# Substitutions in a nanobody against a YaeF/Yiix amidase

The target is a permuted papain-like amidase of the YaeF/Yiix C92 family, from Bacteroidota.

Target sequence: MSQRLLGGVFSAALFLISCNSTTTCPGTIPSQEKVLKPGDIVFQDLDCGPMCDAIEAVTEGVHGKDYSHCAMIIQEGDSLKVIEAIGEGVVVTSWRDFVGRSSKIQAARLKTMDDAGLQRAIRYAISLKGKPYDDAFLLNNDRYYCSELLYEAFKVANYGKEVFTLEPMTFKDPKTGSFYPVWVDYYSQLKCPIPEGKPGINPGVISRSVKLRLLKFSQNP

Starting nanobody, numbered sequentially: QVQLVETGGGLVQTGGSLRLSCKASGRTLSDFSMGWFRQAPGKERDFVAKIGRGGGSTTYADSVKGRFTISRDNASNMVYLLMNNLKPEDTAVYYCAASLLLFSRLTTPEEYAYWGQGTQVTVSS

Modelled complex:
């Protein structure tokens, strides 16, 4: 009986996307557990203030605000979790704690990697649990930042061939040709040189990869 | 290059409230994640709370969760710690601290580059 009243659910799915100013369009977007699978990539904004803007200014394409963090979905028993490099390093975080951090989440799935490949990526990422967070944003130092973890895991899963592409980092303001003062201070605090020109990758670049299909789901399961 | 000055400490009865303030000068506070630490006599500096640059990302030590609230006003270059339901074990020197690190948890003193002089909070029985 109520299902015929919800028969407009197919139209409401489009209205939910267009009605995002309202949080009241029930039943037209599937829950997170019904959509997310192990090996999916999730993006979120963490509070990084003006430094996110400085990063975006030197690496961003044309599309709106980028994400500052990314992680990979895993399954442990009946529970969805993520593996991520954040704070304490490479850790497994419950889905509840992960979504509790941020005002929005976007998920994506590799278009062409099979389940065996996804499991190789997951096993590799899990093998890195306990490695420290990489505040310097350098590769090959046995420390991991969020997008580096995913880059390496999918590269290993693809038998050493890149899935996502590295680019030279720049910490310079294109208007002045000088380093942004915030980055000078950042690397001064770390007591290491600014890694200008070194290869890197960020969550925004991953999120815009043509190899990913964006997923749609309710953010409040 | 940033100077931090804490105010608002003092003597208060058990169950009372205080609001600590931290004024930043020399640089805009919007560049930093901010934290509060405390040090009781004979003890190490312990984490109390931290707040991210935009004000939405907060973390609290378990011992203060639900009683203390960290907030920031970047326009006035201020960080606050509202302390409610104070207990004798909250007695300590409270320090404001600043970090440029982006994604570290910021729950240890080594993650912070800039520190205030501290303000004494004493909670009497």
């Amino acid at each position: 009986m109520s299902q015929r009243l919800l028969g407009g659910v197919f139209s409401a799915a489009l209205f939910l996307i267009s009605c995002n100013s309202t949080t009241t369009c029930p039943g037209t977007i599937p829950s997170q557990e019904k959509v997310l699978k192990p090996g999916d990539i999730v993006f979120q904004d963490l509070d990084c203030g003006p430094m996110c803007d400085a990063i975006e200014a030197v690496t961003e394409g044309v599309h709106g605000k980028d994400y500052s963090h990314c992680a990979m979905i895993i399954q442990e028993g009946d529970s969805l979790k993520v593996i991520e490099a954040i704070g304490e390093g490479v850790v497994v975080t419950s889905w509840r704690d992960f979504v509790g951090r941020s005002s929005k989440i976007q998920a994506a799935r590799l278009k062409t990697m099979d389940d065996a490949g996804l499991q190789r990526a997951i096993r590799y990422a899990i093998s890195l649990k306990g490695k420290p967070y990489d505040d310097a944003f350098l590769l090959n130092n046995d420390r991991y930042y969020c997008s580096e973890l995913l880059y390496e895991a999918f590269k290993v899963a693809n038998y050493g061939k890149e899935v996502f592409t590295l680019e030279p980092m720049t910490f310079k303001d294109p208007k002045t040709g000088s380093f942004y003062p915030v980055w000078v201070d950042y690397y001064s605090q770390l007591k290491c040189p600014i890694p200008e020109g070194k290869p890197g990758i960020n969550p925004g670049v991953i999120s815009r990869s043509v190899k990913l299909r964006l997923l749609k789901f309710s953010q409040n399961p | 290059q940033v100077q931090l000055v804490e105010t608002g400490g003092g003597l208060v009865q058990t169950g009372g409230s205080l609001r600590l303030s931290c004024k930043a000068s020399g640089r805009t506070l919007s560049d930093f994640s901010m934290g509060w630490f405390r040090q009781a006599p004979g003890k190490e500096r312990d984490f109390v709370a931290k707040i991210g640059r935009g004000g939405g990302s907060t973390t609290y030590a378990d011992s203060v969760k639900g009683r203390f609230t960290i907030s920031r006003d970047n326009a006035s270059n201020m960080v606050y710690l509202l302390m409610n339901n104070l207990k004798p074990e909250d007695t300590a020197v409270y320090y404001c601290a600043a970090s440029l690190l982006l994604f570290s948890r910021l729950t240890t003193p080594e993650e912070y580059a800039y520190w205030g002089q501290g303000t004494q909070v004493t909670v009497s029985s």

All structures and outcomes here are computed, so each change in binding is a prediction rather than a measurement.

## CDR3 and the neighboring CDR2

The first trial, L102I, performs on a par with the parent sequence (the best design so far) in silico and is not kept. In the binder's CDR3, Leu102 rests against the target's Met51, Phe137 and Tyr186. Isoleucine, which branches closer to the backbone, keeps Met51 but exchanges the aromatic partners for Cys48 and Ile55, apparently an even trade.

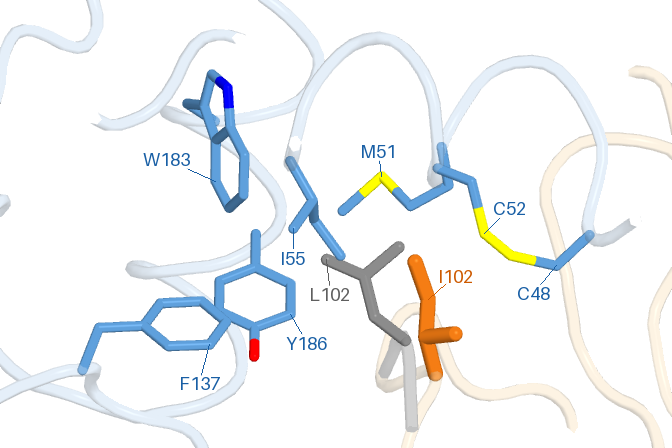
L102I is shown with the old side chain in gray, the new one in orange and target residues, including Met51, Ile55, Phe137 and Tyr186, in blue. Here and below, any dashes link polar atoms that lie close in one sampled model; a bond that most other predictions lack is treated as absent in the text.

Next comes G54H/R105E, which underperforms by a wide margin in silico. In the parent sequence, Gly54 of CDR2 grazes the target's Asp47, and Arg105 of CDR3 lies against the target's Glu88. The variant cannot be placed reliably, so its contacts are unknown. Giving up a positive charge for a negative one beside Glu88 is a plausible cause, though the histidine may contribute.

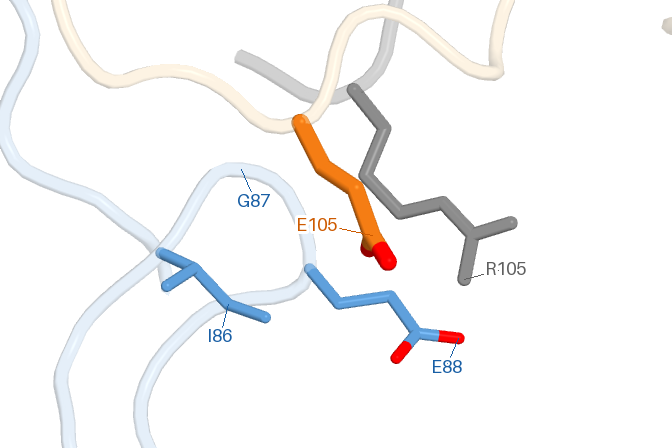
R105E is shown beside the target's Ile86, Gly87 and Glu88.

With G52Y/S99Q, the nanobody underperforms the parent sequence in silico. Its Gly52, in CDR2, has no lasting target contact, while Ser99 in CDR3 hydrogen-bonds to the target's Gln189. No dependable model of the new complex emerges. Glutamine may be too long to preserve that bond, or tyrosine may crowd the binder's own loops.

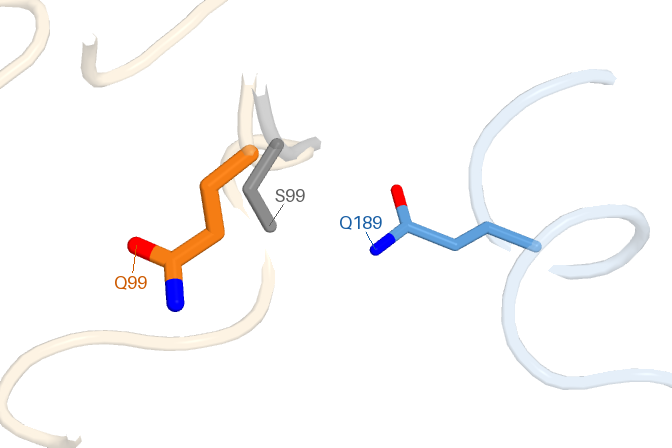
S99Q is shown near the target's Gln189, with the variant laid onto the parent sequence's pose.

The CDR3 pair L100W/R105Q underperforms in silico. The binder's Leu100 sits against Asp185 and Tyr186 on a target helix, and its backbone hydrogen-bonds to Gln189. The variant's position is uncertain. Tryptophan could be too bulky here, and glutamine removes the positive charge near the target's Glu88, but the trial cannot separate these effects.

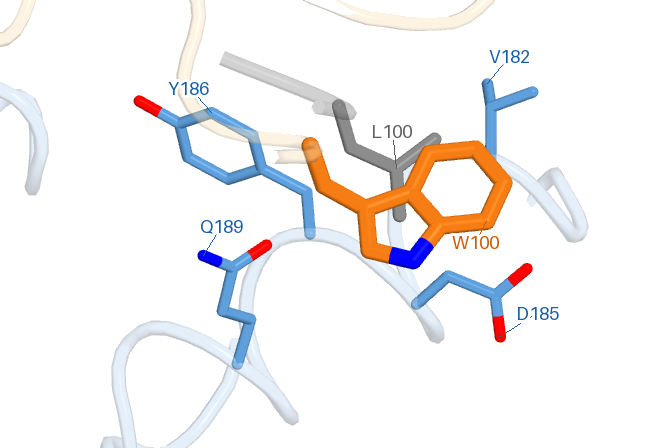
L100W is shown with the target's Val182, Asp185, Tyr186 and Gln189.

F103S, also in CDR3, outperforms the parent sequence in silico and is carried forward. Phe103 leans on the target's Leu46 and Tyr133 and makes a backbone-to-backbone hydrogen bond with Gly87. Ser103 instead bonds through its backbone to the target's Asp135.

Its neighbors in the loop adjust too. Leu102 gains packing against Tyr133 and its own backbone bond to Asp135, Ser104 leaves Asp135 to take over the Gly87 bond, and Arg105 loses touch with Glu88. The likely lesson is that a smaller side chain can let a whole loop settle better, repaying the loss of hydrophobic contact.

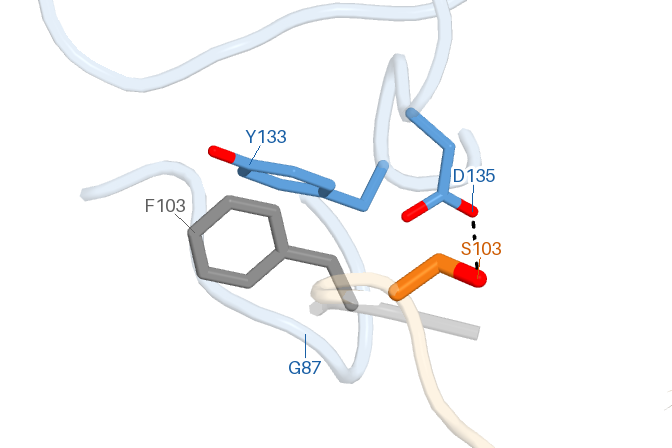
F103S is shown with the target's Gly87, Tyr133 and Asp135, with the old binder laid onto the new pose.

On this new parent sequence, S57T/A113Y underperforms in silico. Binder position 57, in CDR2, only brushes the target's Glu88 as either serine or threonine. In CDR3, Tyr113 keeps alanine's contact with the target's Gln189 and adds a hydrogen bond to that residue's backbone. The contacts do not explain the decline, and they show that an extra modelled bond need not mean a better design.

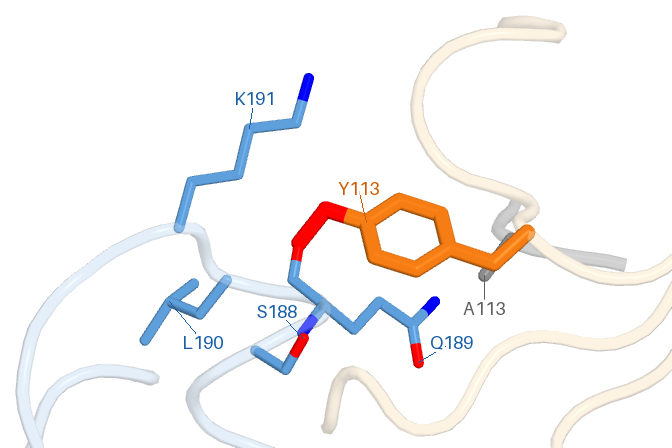
A113Y is shown beside the target's Ser188, Gln189, Leu190 and Lys191.

L102F comes out level with the parent sequence in silico and is not adopted. The binder's Phe102 retains leucine's contacts with the target's Met51, Tyr133, Phe137 and Tyr186, along with the backbone bond to Asp135, and also reaches Ile55. This hydrophobic patch seems to have room for a ring without clearly rewarding it.

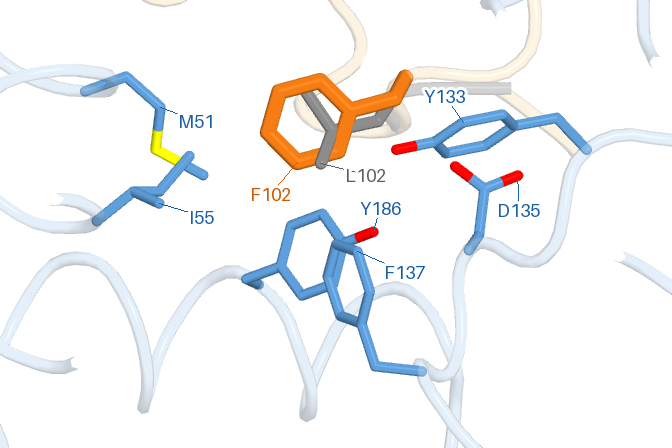
L102F is shown among the target's Met51, Ile55, Tyr133, Phe137 and Tyr186.

The trial of L100F/S103G gives a design that underperforms in silico. Phe100 keeps leucine's contacts and adds packing against the target's Gln189, while Gly103 keeps the backbone bond to the target's Asp135. The binder's Ser104, however, drops its backbone bond with Gly87 and returns to Asp135, undoing part of the earlier rearrangement. Glycine's flexibility or phenylalanine's bulk could be responsible.

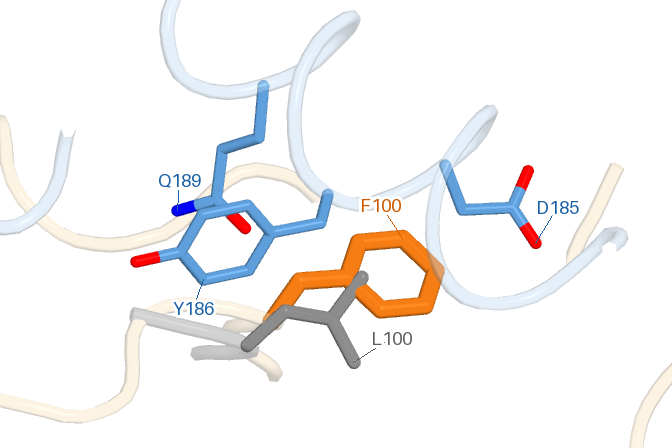
L100F is shown against the target's Asp185, Tyr186 and Gln189.

## The CDR2 edge and the Asp135 loop

T59K leaves performance in silico essentially unchanged, and the parent sequence stays. Neither threonine nor lysine at this CDR2 position keeps a consistent contact with the target, so the added charge presumably has little to act on.

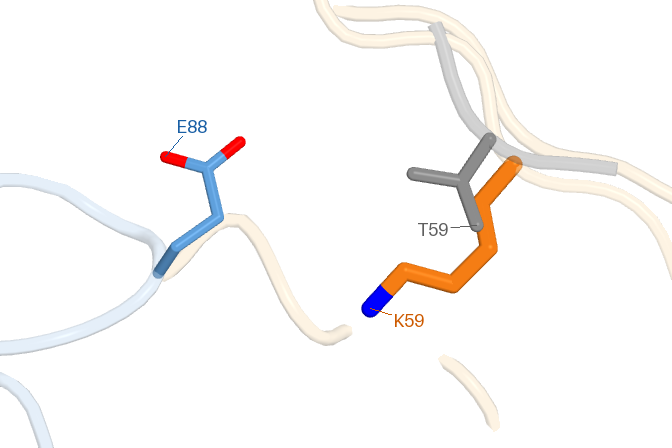
T59K is shown with the target's Glu88.

T59R/S103K underperforms heavily in silico. The binder's Thr59 has no regular partner, whereas the Ser103 backbone bonds to the target's Asp135, and the variant yields no trustworthy complex. Since position 59 tolerates lysine, suspicion falls on Lys103, although Arg59 is not tested alone. A positive charge near Asp135 looks attractive, but a long side chain may not fit the loop arrangement that serine allows.

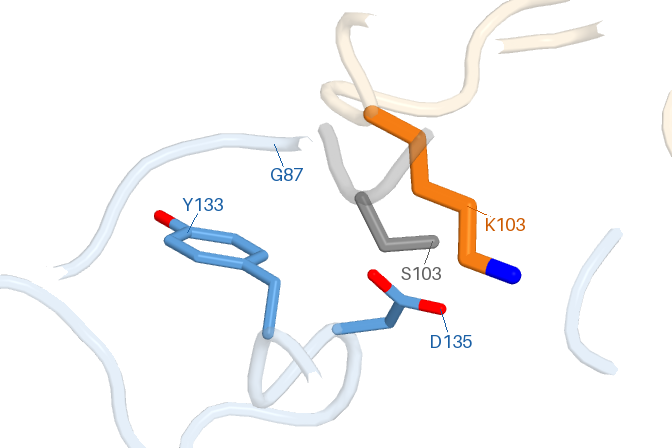
S103K is shown near the target's Gly87, Tyr133 and Asp135.

## CDR1, CDR3 and the target's helices

D31Y/L102F outperforms the parent sequence in silico, and both substitutions are kept. In CDR1, Asp31 contacts only the target's Pro50, while Tyr31 spreads across Pro50, Met51 and Val182. Phe102 again adds the target's Ile55 to leucine's contacts.

Because L102F alone makes no clear difference to the same parent sequence, the gain points to Tyr31, possibly in cooperation with Phe102. An aromatic ring should suit this nonpolar surface better than a short, charged side chain does.

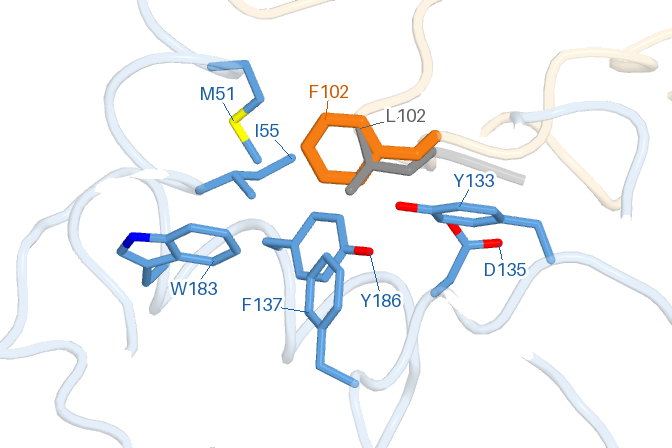
L102F is shown with target residues including Met51, Ile55, Phe137, Trp183 and Tyr186.

The CDR3 substitutions S99A/Y112N make the design underperform sharply in silico. Beforehand, Ser99 hydrogen-bonds to the target's Gln189 and Tyr112 just skims it; afterward, the binder's placement is unresolved. Alanine lacks the hydroxyl for that bond, and replacing Tyr112 might remove support for the loop's shape. Either could account for the loss.

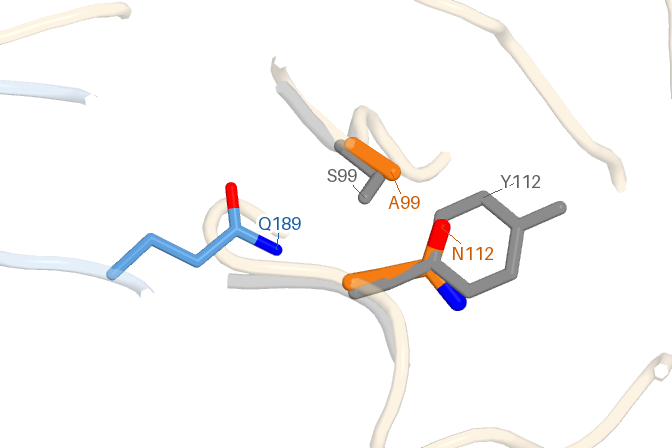
S99A/Y112N is shown near the target's Gln189, with the variant superimposed on the parent sequence's pose.

G54V/S99T roughly matches the parent sequence in silico and is not carried forward. Thr99 still has a hydroxyl and still bonds to the target's Gln189. Val54 reaches the target's Cys48, where glycine has no stable contact. The binder also shifts, and its Ser104 comes against the target's Glu88. The preserved bond may explain why the pair is tolerated, but the new contacts bring no net benefit.

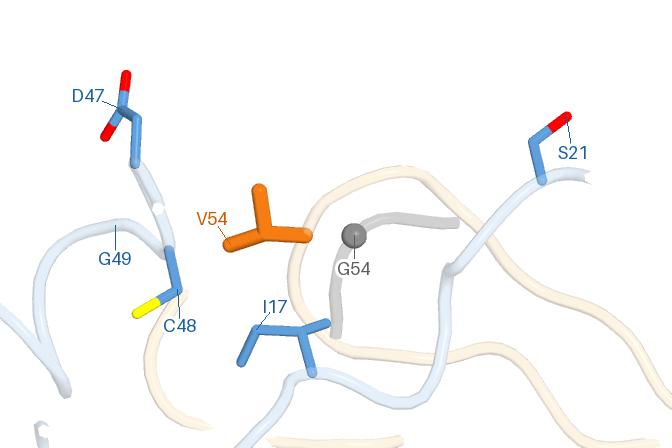
G54V is shown with target residues including Asp47, Cys48 and Gly49.

In silico, Y31A/S99H greatly underperforms the parent sequence. No reliable structure is available for the variant. Alanine is presumably too short to cover the target's Pro50, Met51 and Val182 as Tyr31 does, and histidine may not reproduce serine's bond to Gln189. With both sites changed at once, their shares of the loss are unknown.

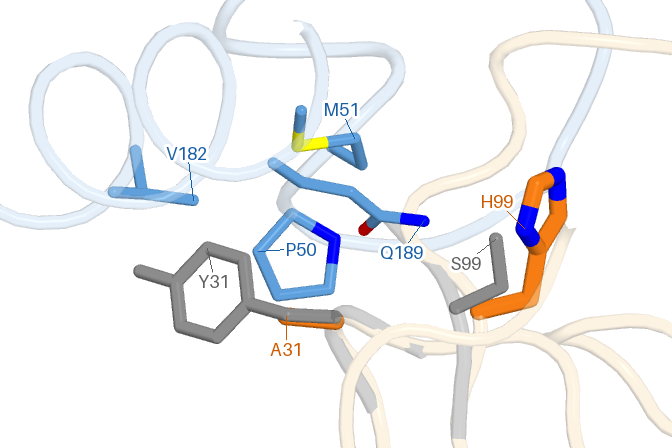
Y31A/S99H is shown with the target's Pro50, Met51, Val182 and Gln189, with the variant laid onto the parent sequence's pose.

The CDR1 pair T28S/F32Y outperforms in silico and becomes the parent sequence. Neither position holds a steady contact with the target, before or after. The differences appear in CDR3, where Ser104 gains a hydrogen bond to the backbone of the target's Gly87, and Leu101 picks up packing against the target's Tyr186, a contact also seen in the starting design. An indirect effect on loop positioning is plausible, but neither substitution can be credited alone.

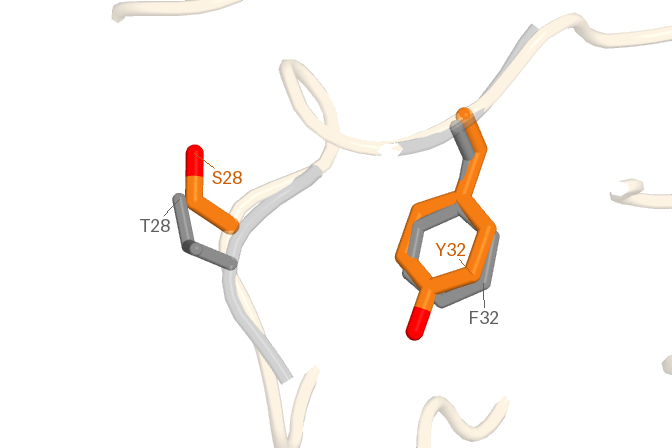
T28S/F32Y is shown on the binder, with no target residue close enough to draw.

L101R underperforms the parent sequence in silico. In CDR3, Leu101 nestles against the target's Asp135, Tyr186, Gln189 and Leu190. Arginine keeps Asp135 and Leu190 and forms a salt bridge with the aspartate, but loses Tyr186 and Gln189. The charge pair apparently does not make up for leucine's fit against the helix.

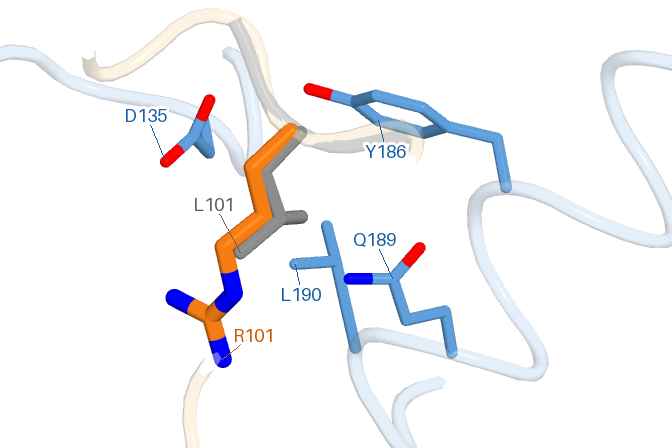
L101R is shown among the target's Asp135, Tyr186, Gln189 and Leu190.

## The interface as a whole

The best design carries T28S/D31Y/F32Y/L102F/F103S. It far outperforms the starting nanobody in silico, and its interface is predicted with moderate confidence.

Final sequence: QVQLVETGGGLVQTGGSLRLSCKASGRSLSYYSMGWFRQAPGKERDFVAKIGRGGGSTTYADSVKGRFTISRDNASNMVYLLMNNLKPEDTAVYYCAASLLFSSRLTTPEEYAYWGQGTQVTVSS

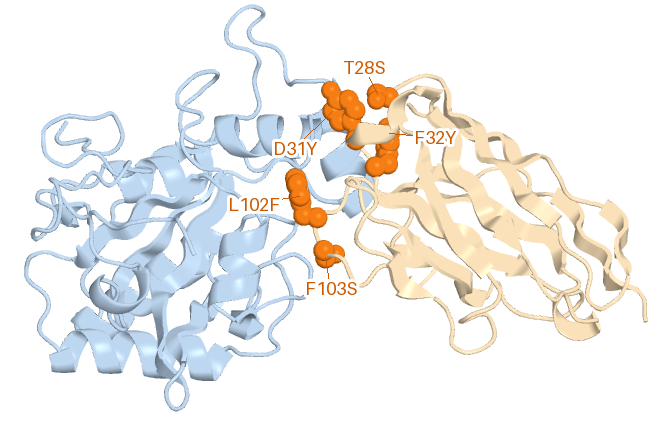
The final complex is shown with the target in pale blue, the binder in pale orange and the side chains that differ from the start as orange spheres.

The predictions favor a binder with a hydrophobic CDR3 center. Leu100 and Leu101 lie along the target helix bearing Tyr186 and Gln189, and phenylalanine or leucine at 102 meets the patch around the target's Met51 and Phe137. A small serine at 103 is preferred, with the loop hydrogen-bonding to the target's Asp135 and, through Ser104, to Gly87 and Glu88.

Around that center, the models favor serine or threonine at binder position 99 to bond with Gln189, and tyrosine at 31 to cover Pro50, Met51 and Val182. The binder's Ser28 and Tyr32 help as a pair, and its Arg27, never varied, keeps a salt bridge to the target's Asp185.

The predictions argue against trading Leu101's packing for a salt bridge. More tentatively, since the evidence comes from paired substitutions, they also disfavor aromatic residues at binder position 100, lysine or glycine at 103, glutamate or glutamine at 105, and loss of the small hydroxyl side chain at 99.